The target is a DUF2190 family protein from bacteria.

Target sequence: MATNFVQEGKTLDYTASGADVASGEFVVVGILGGVAKTAIADGKTGAVCISGVFSVAKASGAVTQGAKLYWNSSNSNLTTTASGNTLVGVAAAAAASGDATVKILLNVGL

Starting nanobody, numbered straight along the chain: EVQLVESGGGLVQAGGSLRLSCAASGSFSDVKLMRWYRQAPGKQRELVASIDSEGETAYVDSVKGRFTISRDNAENTLYLQMNSLKPEDTAVYYCWDKRRSSSPGGYWGQGTQVTVSS

Predicted starting complex, target first:
Amino acid sequence: MATNFVQEGKTLDYTASGADVASGEFVVVGILGGVAKTAIADGKTGAVCISGVFSVAKASGAVTQGAKLYWNSSNSNLTTTASGNTLVGVAAAAAASGDATVKILLNVGL
Amino acid sequence: EVQLVESGGGLVQAGGSLRLSCAASGSFSDVKLMRWYRQAPGKQRELVASIDSEGETAYVDSVKGRFTISRDNAENTLYLQMNSLKPEDTAVYYCWDKRRSSSPGGYWGQGTQVTVSS
Repeated sequence: MATNFVQEGKTLDYTASGADVASGEFVVVGILGGVAKTAIADGKTGAVCISGVFSVAKASGAVTQGAKLYWNSSNSNLTTTASGNTLVGVAAAAAASGDATVKILLNVGL
Repeated sequence: EVQLVESGGGLVQAGGSLRLSCAASGSFSDVKLMRWYRQAPGKQRELVASIDSEGETAYVDSVKGRFTISRDNAENTLYLQMNSLKPEDTAVYYCWDKRRSSSPGGYWGQGTQVTVSS
């Protein structure tokens, strides 16, 4: 029997299209949230993390631990508001209303 | 084409203050969100502070109570007032904005160096 294992699935190859992607920048790959491991020039392929805990910009408002987090592509931040945004994980820790970032556990609870 | 130009960086003694400015091309009326980032040597770029179109501000813990982000829509300028500076605040500071019609990653300035000596 041939094995069908390819990789652990902690990263994906991602091809930037229309703009450069900075190292650490948040991207959406279909329904998945991802964080670029390196800068990826437009038209080039690089690795994007799709698992783990990352500090990502958040919208105003407090976030409780375990809350669903949605990526707002219009504001380039995570929000607890579902409408118009993409579910990309859950809060790994609480964040106060005035905190600039929240720690997200990527792609959990989708 | 959107252009962001930072100024106000320099060398300052620990405990001192600096005010960074970011002049933006065009009106701020199209801007949804503005941020300051910084990058210390050998480290990844990190978010410092943000201000949205409603004037709501947010800060990372390491700068709360010391830094103040503000915007002046009449002058199309973003500010970062930095007080009680510490050597660990030494970095290149970048402004960033996201506009209603912007590219996916928003627009970056070229950076201004802040150096805090003990």

Nobody measured binding for this talk: the structures and the verdicts alike are computer predictions, and whether any of these designs binds in reality is unknown.

## Round 1: K98->H

The opening mutation was K98->H, in the binder's third CDR loop. Provided it was present, the binder's hold on the target was predicted to loosen, and by a large margin, so the starting design remained the incumbent. In that design, K98's side chain hydrogen-bonded to the backbone of the target's S73 and to S76, and it rested against S74. With histidine there, the prediction never settled on a trustworthy placement, so we can't list new contacts. A fair inference is that the shorter histidine, usually uncharged at neutral pH, could not replace lysine's long, charged reach into this polar patch.

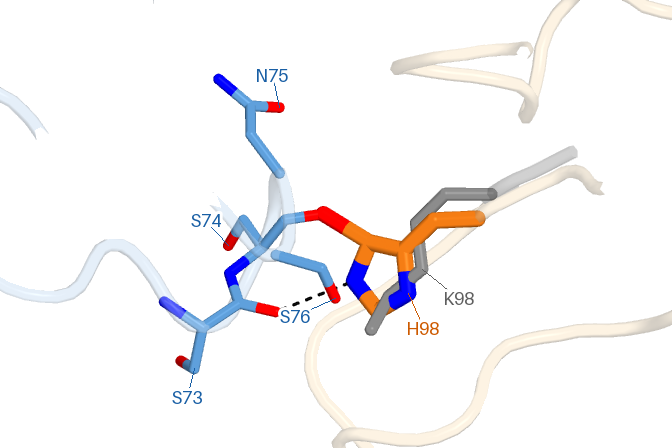
Close-up of K98->H, with the old side chain in gray, the new one in orange and the target's S73, S74, N75 and S76 in blue. In every panel, a dashed line is a polar contact in that particular model; the text follows the consensus of the predictions, so the two can differ.

## Round 2: S103->P

Next came S103->P, further along the same CDR3 loop. The effect of this mutation on binding was predicted to be favorable, and the proline variant became the new incumbent. The contacts don't tell us why. S103 had no steady contact with the target, and P103 had none either. What proline does in general is restrict the backbone, so one possible inference is that it helped hold the loop in a useful shape. That is chemistry we bring to the result, not something the interface shows.

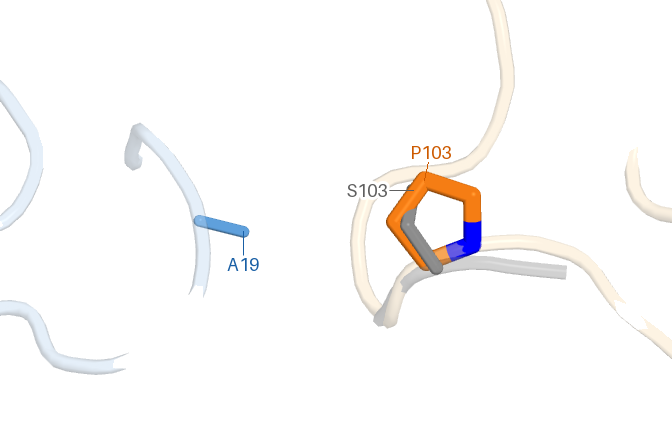
Close-up of S103->P, with the target's A19 drawn.

## Round 3: R35->Q

Now to CDR1, and R35->Q. Binding by the R35->Q variant was predicted to trail that of the incumbent by a wide margin, so the mutation was dropped. In the incumbent, the side chain of R35 hydrogen-bonded to the target's backbone at N75 and S76. Glutamine can hydrogen-bond too, but it is shorter and carries no charge, and no reliable pose emerged for the variant. We can infer that being polar was not enough here, and that arginine's length, its charge or both mattered.

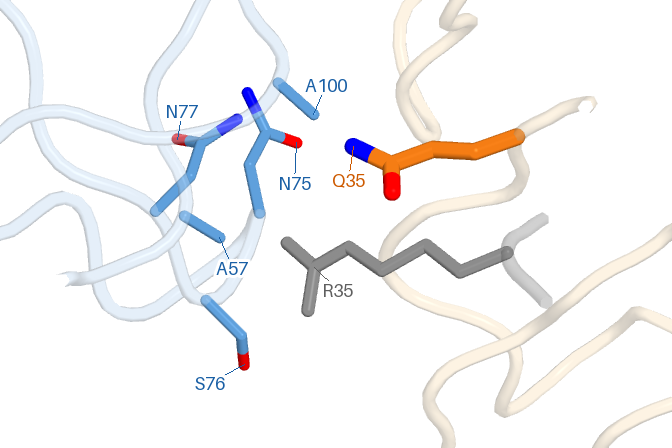
Close-up of R35->Q, with the target's A57, N75, S76, N77 and A100 drawn.

## Round 4: S53->N

This one was S53->N, in CDR2. With it in place, the binder's hold on the target was predicted to stay about the same, and the incumbent was kept. Neither serine nor asparagine made a steady contact with the target, which fits a neutral result: one small polar residue replaced another away from the interface. There was one change at a distance. The binder's K32 lost a hydrogen bond to the target's N75, yet the predicted binding hardly moved, so that bond was probably not carrying much on its own.

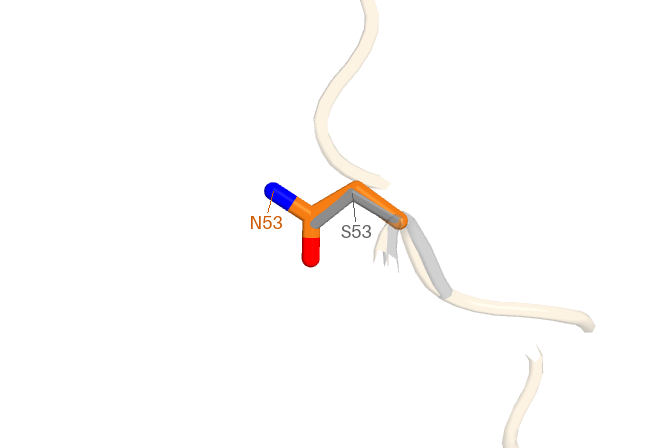
Close-up of S53->N, where no target residue is close enough to be drawn.

## Round 5: A58->S

A58->S was a tiny change on paper, adding little more than a hydroxyl group at the end of CDR2. Its effect on binding was nevertheless predicted to be strongly detrimental, and the incumbent stayed. A58 sat against the target's G98 and A100, small residues facing a small residue. The serine variant gave no dependable pose, so the contacts can't show what went wrong. The inference I'd offer, cautiously, is that this snug spot had little tolerance for extra size or polarity.

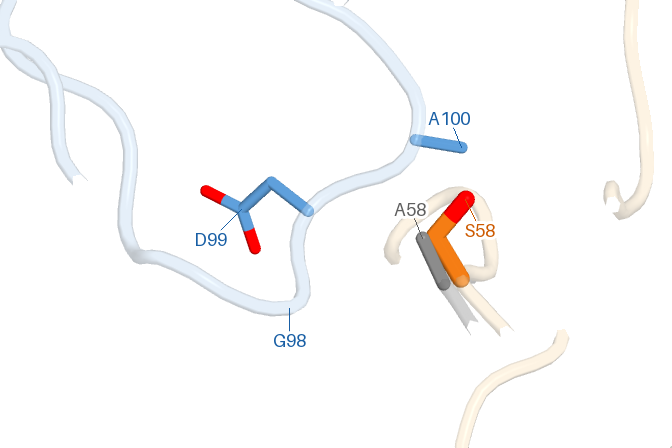
Close-up of A58->S, with the target's G98, D99 and A100 drawn.

## Round 6: E56->N

Staying in CDR2, the mutation was E56->N. Binding by this variant was predicted to surpass that of the incumbent, so N56 was carried forward alongside P103. E56 had made no steady contact with the target. N56 did: it settled against the target's S60. The K32 hydrogen bond to N75 disappeared again, and the predicted gain came regardless. A reasonable inference is that a neutral, polar asparagine sat more comfortably beside a serine than a negatively charged glutamate did.

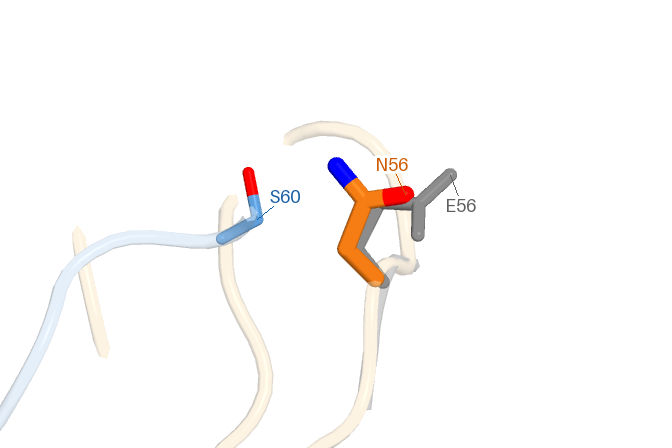
Close-up of E56->N, with the target's S60 drawn.

## Round 7: Y59->E

Y59->E swapped a large aromatic side chain for an acidic one. Provided this mutation was present, the binder's hold on the target was predicted to loosen greatly, and the incumbent was unchanged. Y59 was joined to the target's G98 and A100 through hydrogen bonds between the two backbones, so the side chain was not making those bonds itself. The variant had no well-defined pose, which leaves their fate unknown. One plausible contribution is charge: the new glutamate was introduced next to a stretch of target that includes the acidic D99.

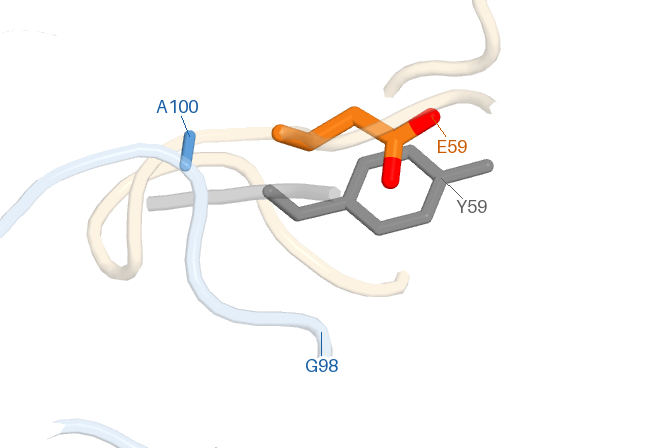
Close-up of Y59->E, with the target's G98 and A100 drawn.

## Round 8: K32->I

Back in CDR1, the mutation was K32->I. The effect on binding was predicted to be detrimental, and heavily so; the incumbent held its place. In the incumbent, K32 only grazed the target's S74 and N75, and I32 grazed the same pair. The visible loss was elsewhere, where the binder's P104 no longer rested against the target's A19. Those differences look too modest to explain so large a drop. We can note that a positive charge was exchanged for a greasy side chain beside polar residues, which may have cost something.

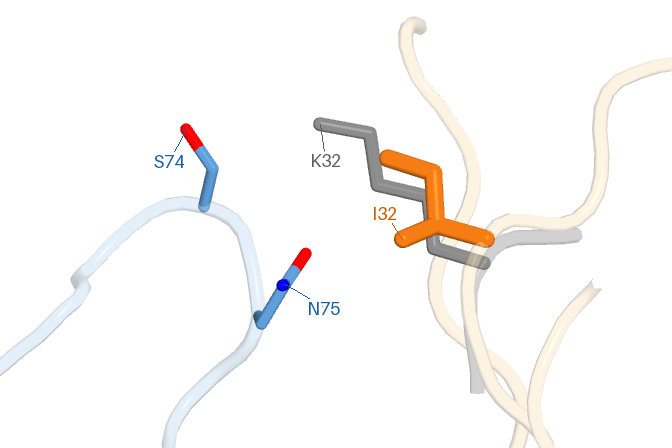
Close-up of K32->I, with the target's S74 and N75 drawn.

## Round 9: A58->F

Here position 58 came up again, this time as A58->F. Binding by the variant was predicted to trail that of the incumbent by a long way, and alanine was retained. Phenylalanine is nonpolar, as alanine is, but far bulkier. Where A58 had nestled against the target's G98 and A100, the variant yielded no pose worth trusting. The natural inference is crowding: a nonpolar character did not rescue a side chain of that size.

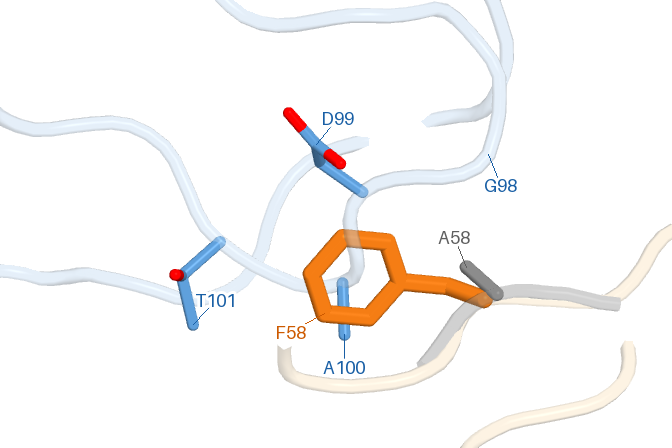
Close-up of A58->F, laid onto the earlier design's pose, with the target's G98, D99, A100 and T101 drawn.

## Round 10: R35->F

With R35->F in the binder, its hold on the target was predicted to loosen severely, so the mutation went no further. By this stage, the incumbent's R35 side chain was hydrogen-bonded to the backbone of the target's S76. Phenylalanine's side chain can't form a conventional hydrogen bond, and it has no charge. The model found no convincing placement for the variant, so we infer rather than observe the cause: bulk alone was a poor substitute for arginine's polar reach.

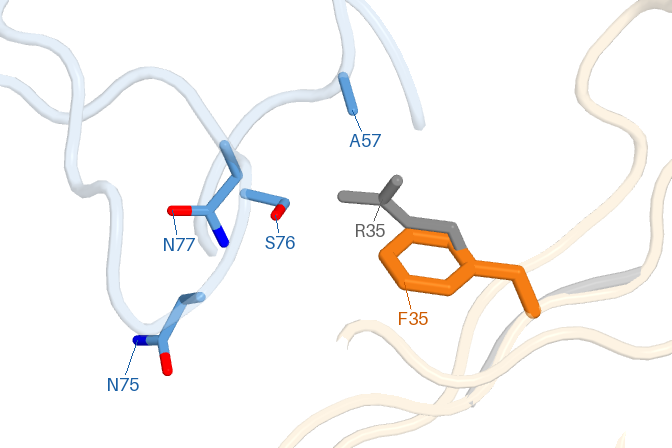
Close-up of R35->F, laid onto the earlier design's pose, with the target's A57, N75, S76 and N77 drawn.

## Round 11: Y59->W

Y59->W kept an aromatic ring at position 59. Its effect on binding was still predicted to be strongly detrimental, and the tyrosine stayed. What makes this round instructive is that the backbone hydrogen bonds to the target's G98 and A100 survived. The losses lay elsewhere: N56 came away from S60, and P104 from A19. So aromaticity and those backbone bonds were not sufficient. Tryptophan is larger than tyrosine, and its bulk may have disturbed the surroundings, though that is an inference.

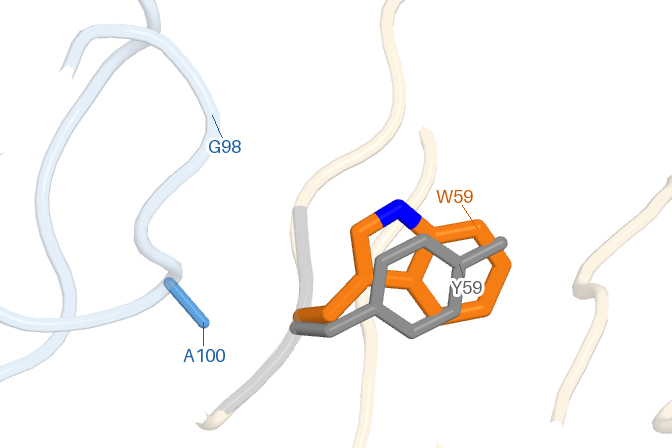
Close-up of Y59->W, with the target's G98 and A100 drawn.

## Round 12: R35->S

Next, R35->S. Binding by this variant was predicted to fall far behind that of the incumbent, which therefore stood. Serine is polar but very short, and uncharged. The incumbent's arginine had hydrogen-bonded to the target's backbone at S76; the serine variant could not be placed with any confidence. The likely inference is that serine was too short to span the same gap.

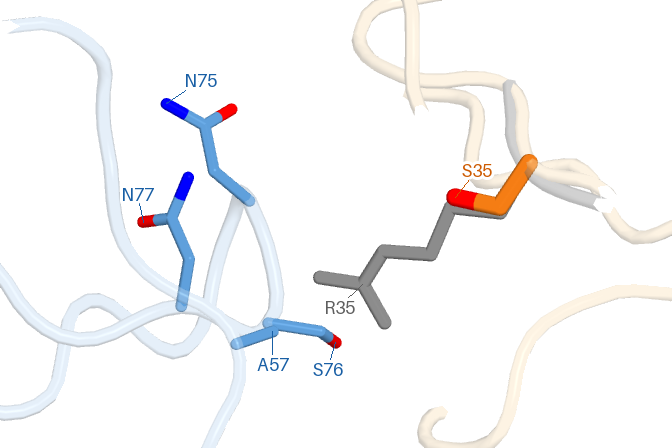
Close-up of R35->S, laid onto the earlier design's pose, with the target's A57, N75, S76 and N77 drawn.

## Round 13: A58->Q

A58->Q put a longer polar side chain at the tight CDR2 position. Provided it was present, the binder's hold was predicted to loosen by a large margin, and the incumbent survived. Look at the contacts, though, and you might have guessed otherwise. Q58 hydrogen-bonded to the target's backbone at K58, A59, S97 and D99, and it lay against G98, D99 and A100. The binder's K98 also gained contact with S74, while P104 lost A19. More contacts did not mean better predicted binding. Perhaps fitting the longer side chain carried a cost that a contact list doesn't reveal.

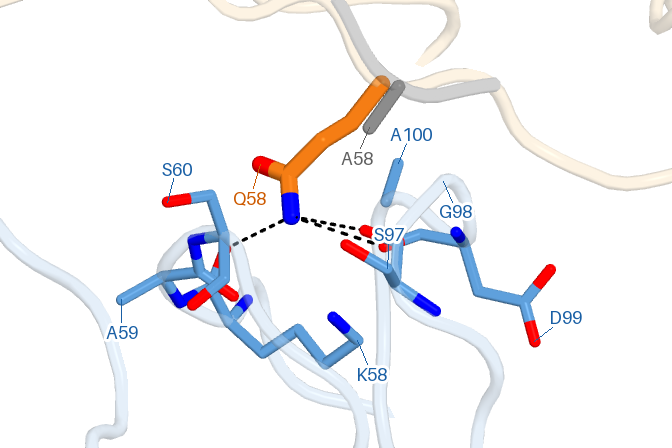
Close-up of A58->Q, with the target's K58, A59, S60, S97, G98, D99 and A100 drawn.

## Round 14: K32->D

K32->D reversed the charge at position 32. The effect on binding was predicted to be detrimental, again by a large margin, and the incumbent was kept. D32 touched N75 only lightly. Around it, the binder's K98 gave up its hydrogen bonds to S76 and to the backbone of S73, picking up one to the backbone of S74 instead. Q44 gained contact with S23, and P104 lost A19. The inference is that losing the positive charge hurt, with the disturbed K98 bonds as a likely part of the damage.

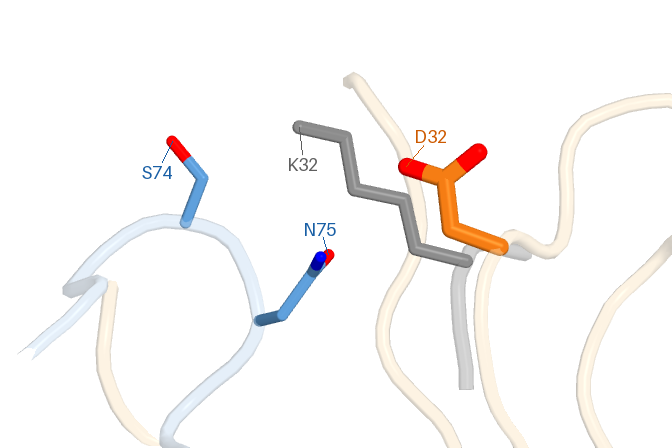
Close-up of K32->D, with the target's S74 and N75 drawn.

## Round 15: Y59->L

Y59->L removed the aromatic ring and left a smaller, greasy side chain. Binding by the variant was predicted to trail that of the incumbent badly, and the mutation was set aside. As with tryptophan, the backbone hydrogen bonds to the target's G98 and A100 persisted. Yet N56 lost S60, A58 lost its contact with G98, and P104 lost A19; K98's new contact with S74 did not compensate. We can infer that tyrosine's own side chain helped keep its neighbors in order.

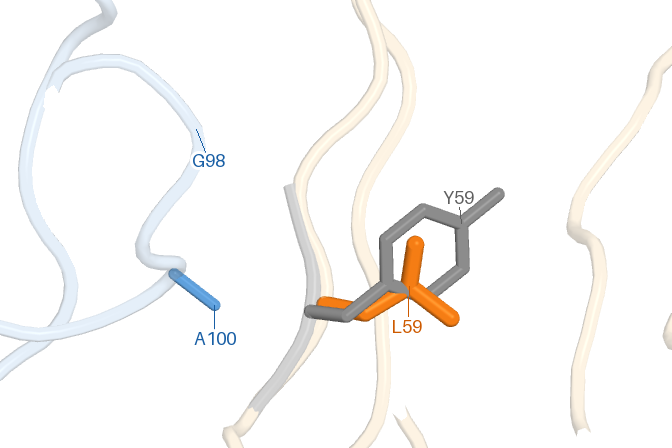
Close-up of Y59->L, with the target's G98 and A100 drawn.

## Round 16: A58->K

With A58->K, the binder's hold on the target was predicted to loosen drastically, so alanine remained. This mutation placed a long, positively charged side chain where a small one had rested against the target's G98 and A100. The acidic D99 was close by, and opposite charges can attract, but no credible pose came out. Size is the simplest inference: any help from charge did not make up for the bulk.

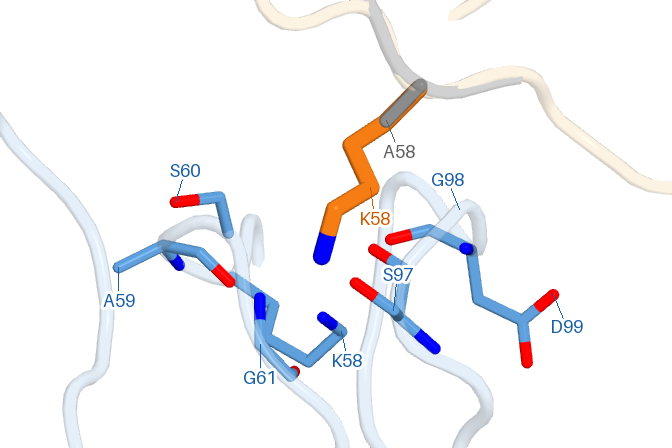
Close-up of A58->K, laid onto the earlier design's pose, with the target's K58, A59, S60, G61, S97, G98 and D99 drawn.

## Round 17: L33->V

L33->V trimmed a nonpolar side chain in CDR1. Its effect on binding was predicted to be favorable, and the gain was large, so V33 joined N56 and P103 in a new incumbent. L33 had only brushed the target's N75 and N77, whereas V33 sat firmly against N75. The backbone of P104 also gained a hydrogen bond to S76, while P104 gave up its contact with A19. The inference is that the slightly smaller side chain allowed a closer fit.

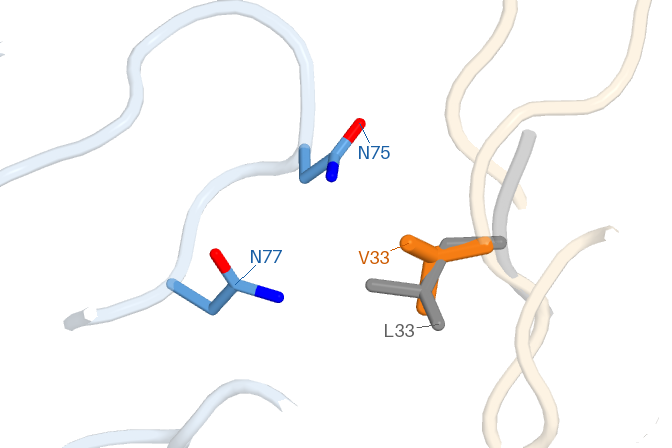
Close-up of L33->V, with the target's N75 and N77 drawn.

## Round 18: K98->L

The mutation here was K98->L. Binding by this variant was predicted to trail far behind that of the incumbent, and lysine was kept. K98's side chain had hydrogen-bonded to S76 and to the backbone of S73. L98 rested against N75 instead, the whole pose shifted, and the P104 backbone hydrogen bond to S76 was lost. Leucine can't make the polar bonds that lysine did, which is a sensible inference for much of the drop.

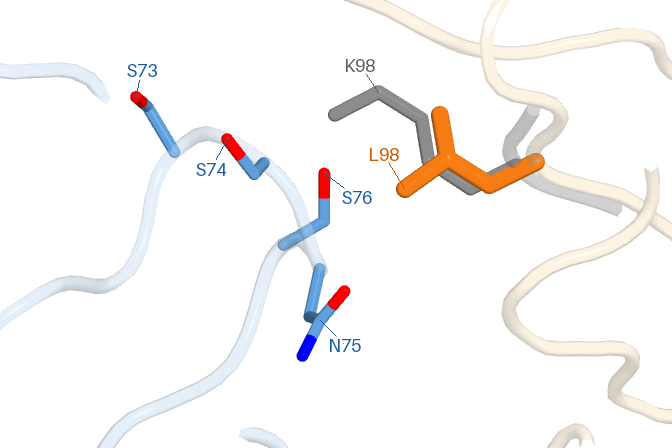
Close-up of K98->L, with the target's S73, S74, N75 and S76 drawn.

## What the target seems to want

That left the incumbent from round 17 as the overall best, predicted to bind far better than the starting design. It carries S103->P, E56->N and L33->V.

Final design: EVQLVESGGGLVQAGGSLRLSCAASGSFSDVKVMRWYRQAPGKQRELVASIDSEGNTAYVDSVKGRFTISRDNAENTLYLQMNSLKPEDTAVYYCWDKRRSSPPGGYWGQGTQVTVSS

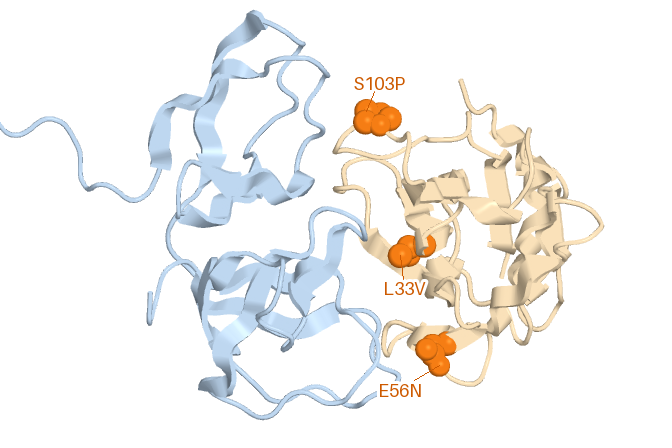
The whole final complex, with the target in pale blue, the binder in pale orange and the side chains that differ from the start as orange spheres.

So what do the predictions favor? Along the target's S73 to S76 stretch, they favor long, positively charged side chains that can hydrogen-bond: R35 and K98. Every replacement tried at either position was predicted to be much worse. They also favor a positive charge at K32, although its direct contacts were slight and don't explain why. Beside N75, a compact nonpolar valine at 33 was preferred to leucine.

Around G98 to A100, they favor alanine at 58. Small polar, long polar, charged and bulky aromatic replacements all fared badly, even when glutamine added contacts. Tyrosine at 59 was also favored over acidic, larger aromatic and greasy alternatives, and keeping its backbone bonds was not enough to save a variant. Near S60, a neutral asparagine at 56 was preferred to glutamate.

Proline at 103 helped in the predictions without touching the target, for reasons still unclear. The later gains at 56 and 33 were each seen on top of the changes before them, so their value in the original design alone is untested. L47, K64 and W96 also contact the target, with K64 forming a salt bridge to D99, but they were never varied.

What to avoid, on this evidence, is bulk at 58, loss of positive charge at 32, 35 or 98, and judging a mutation by how many contacts it adds.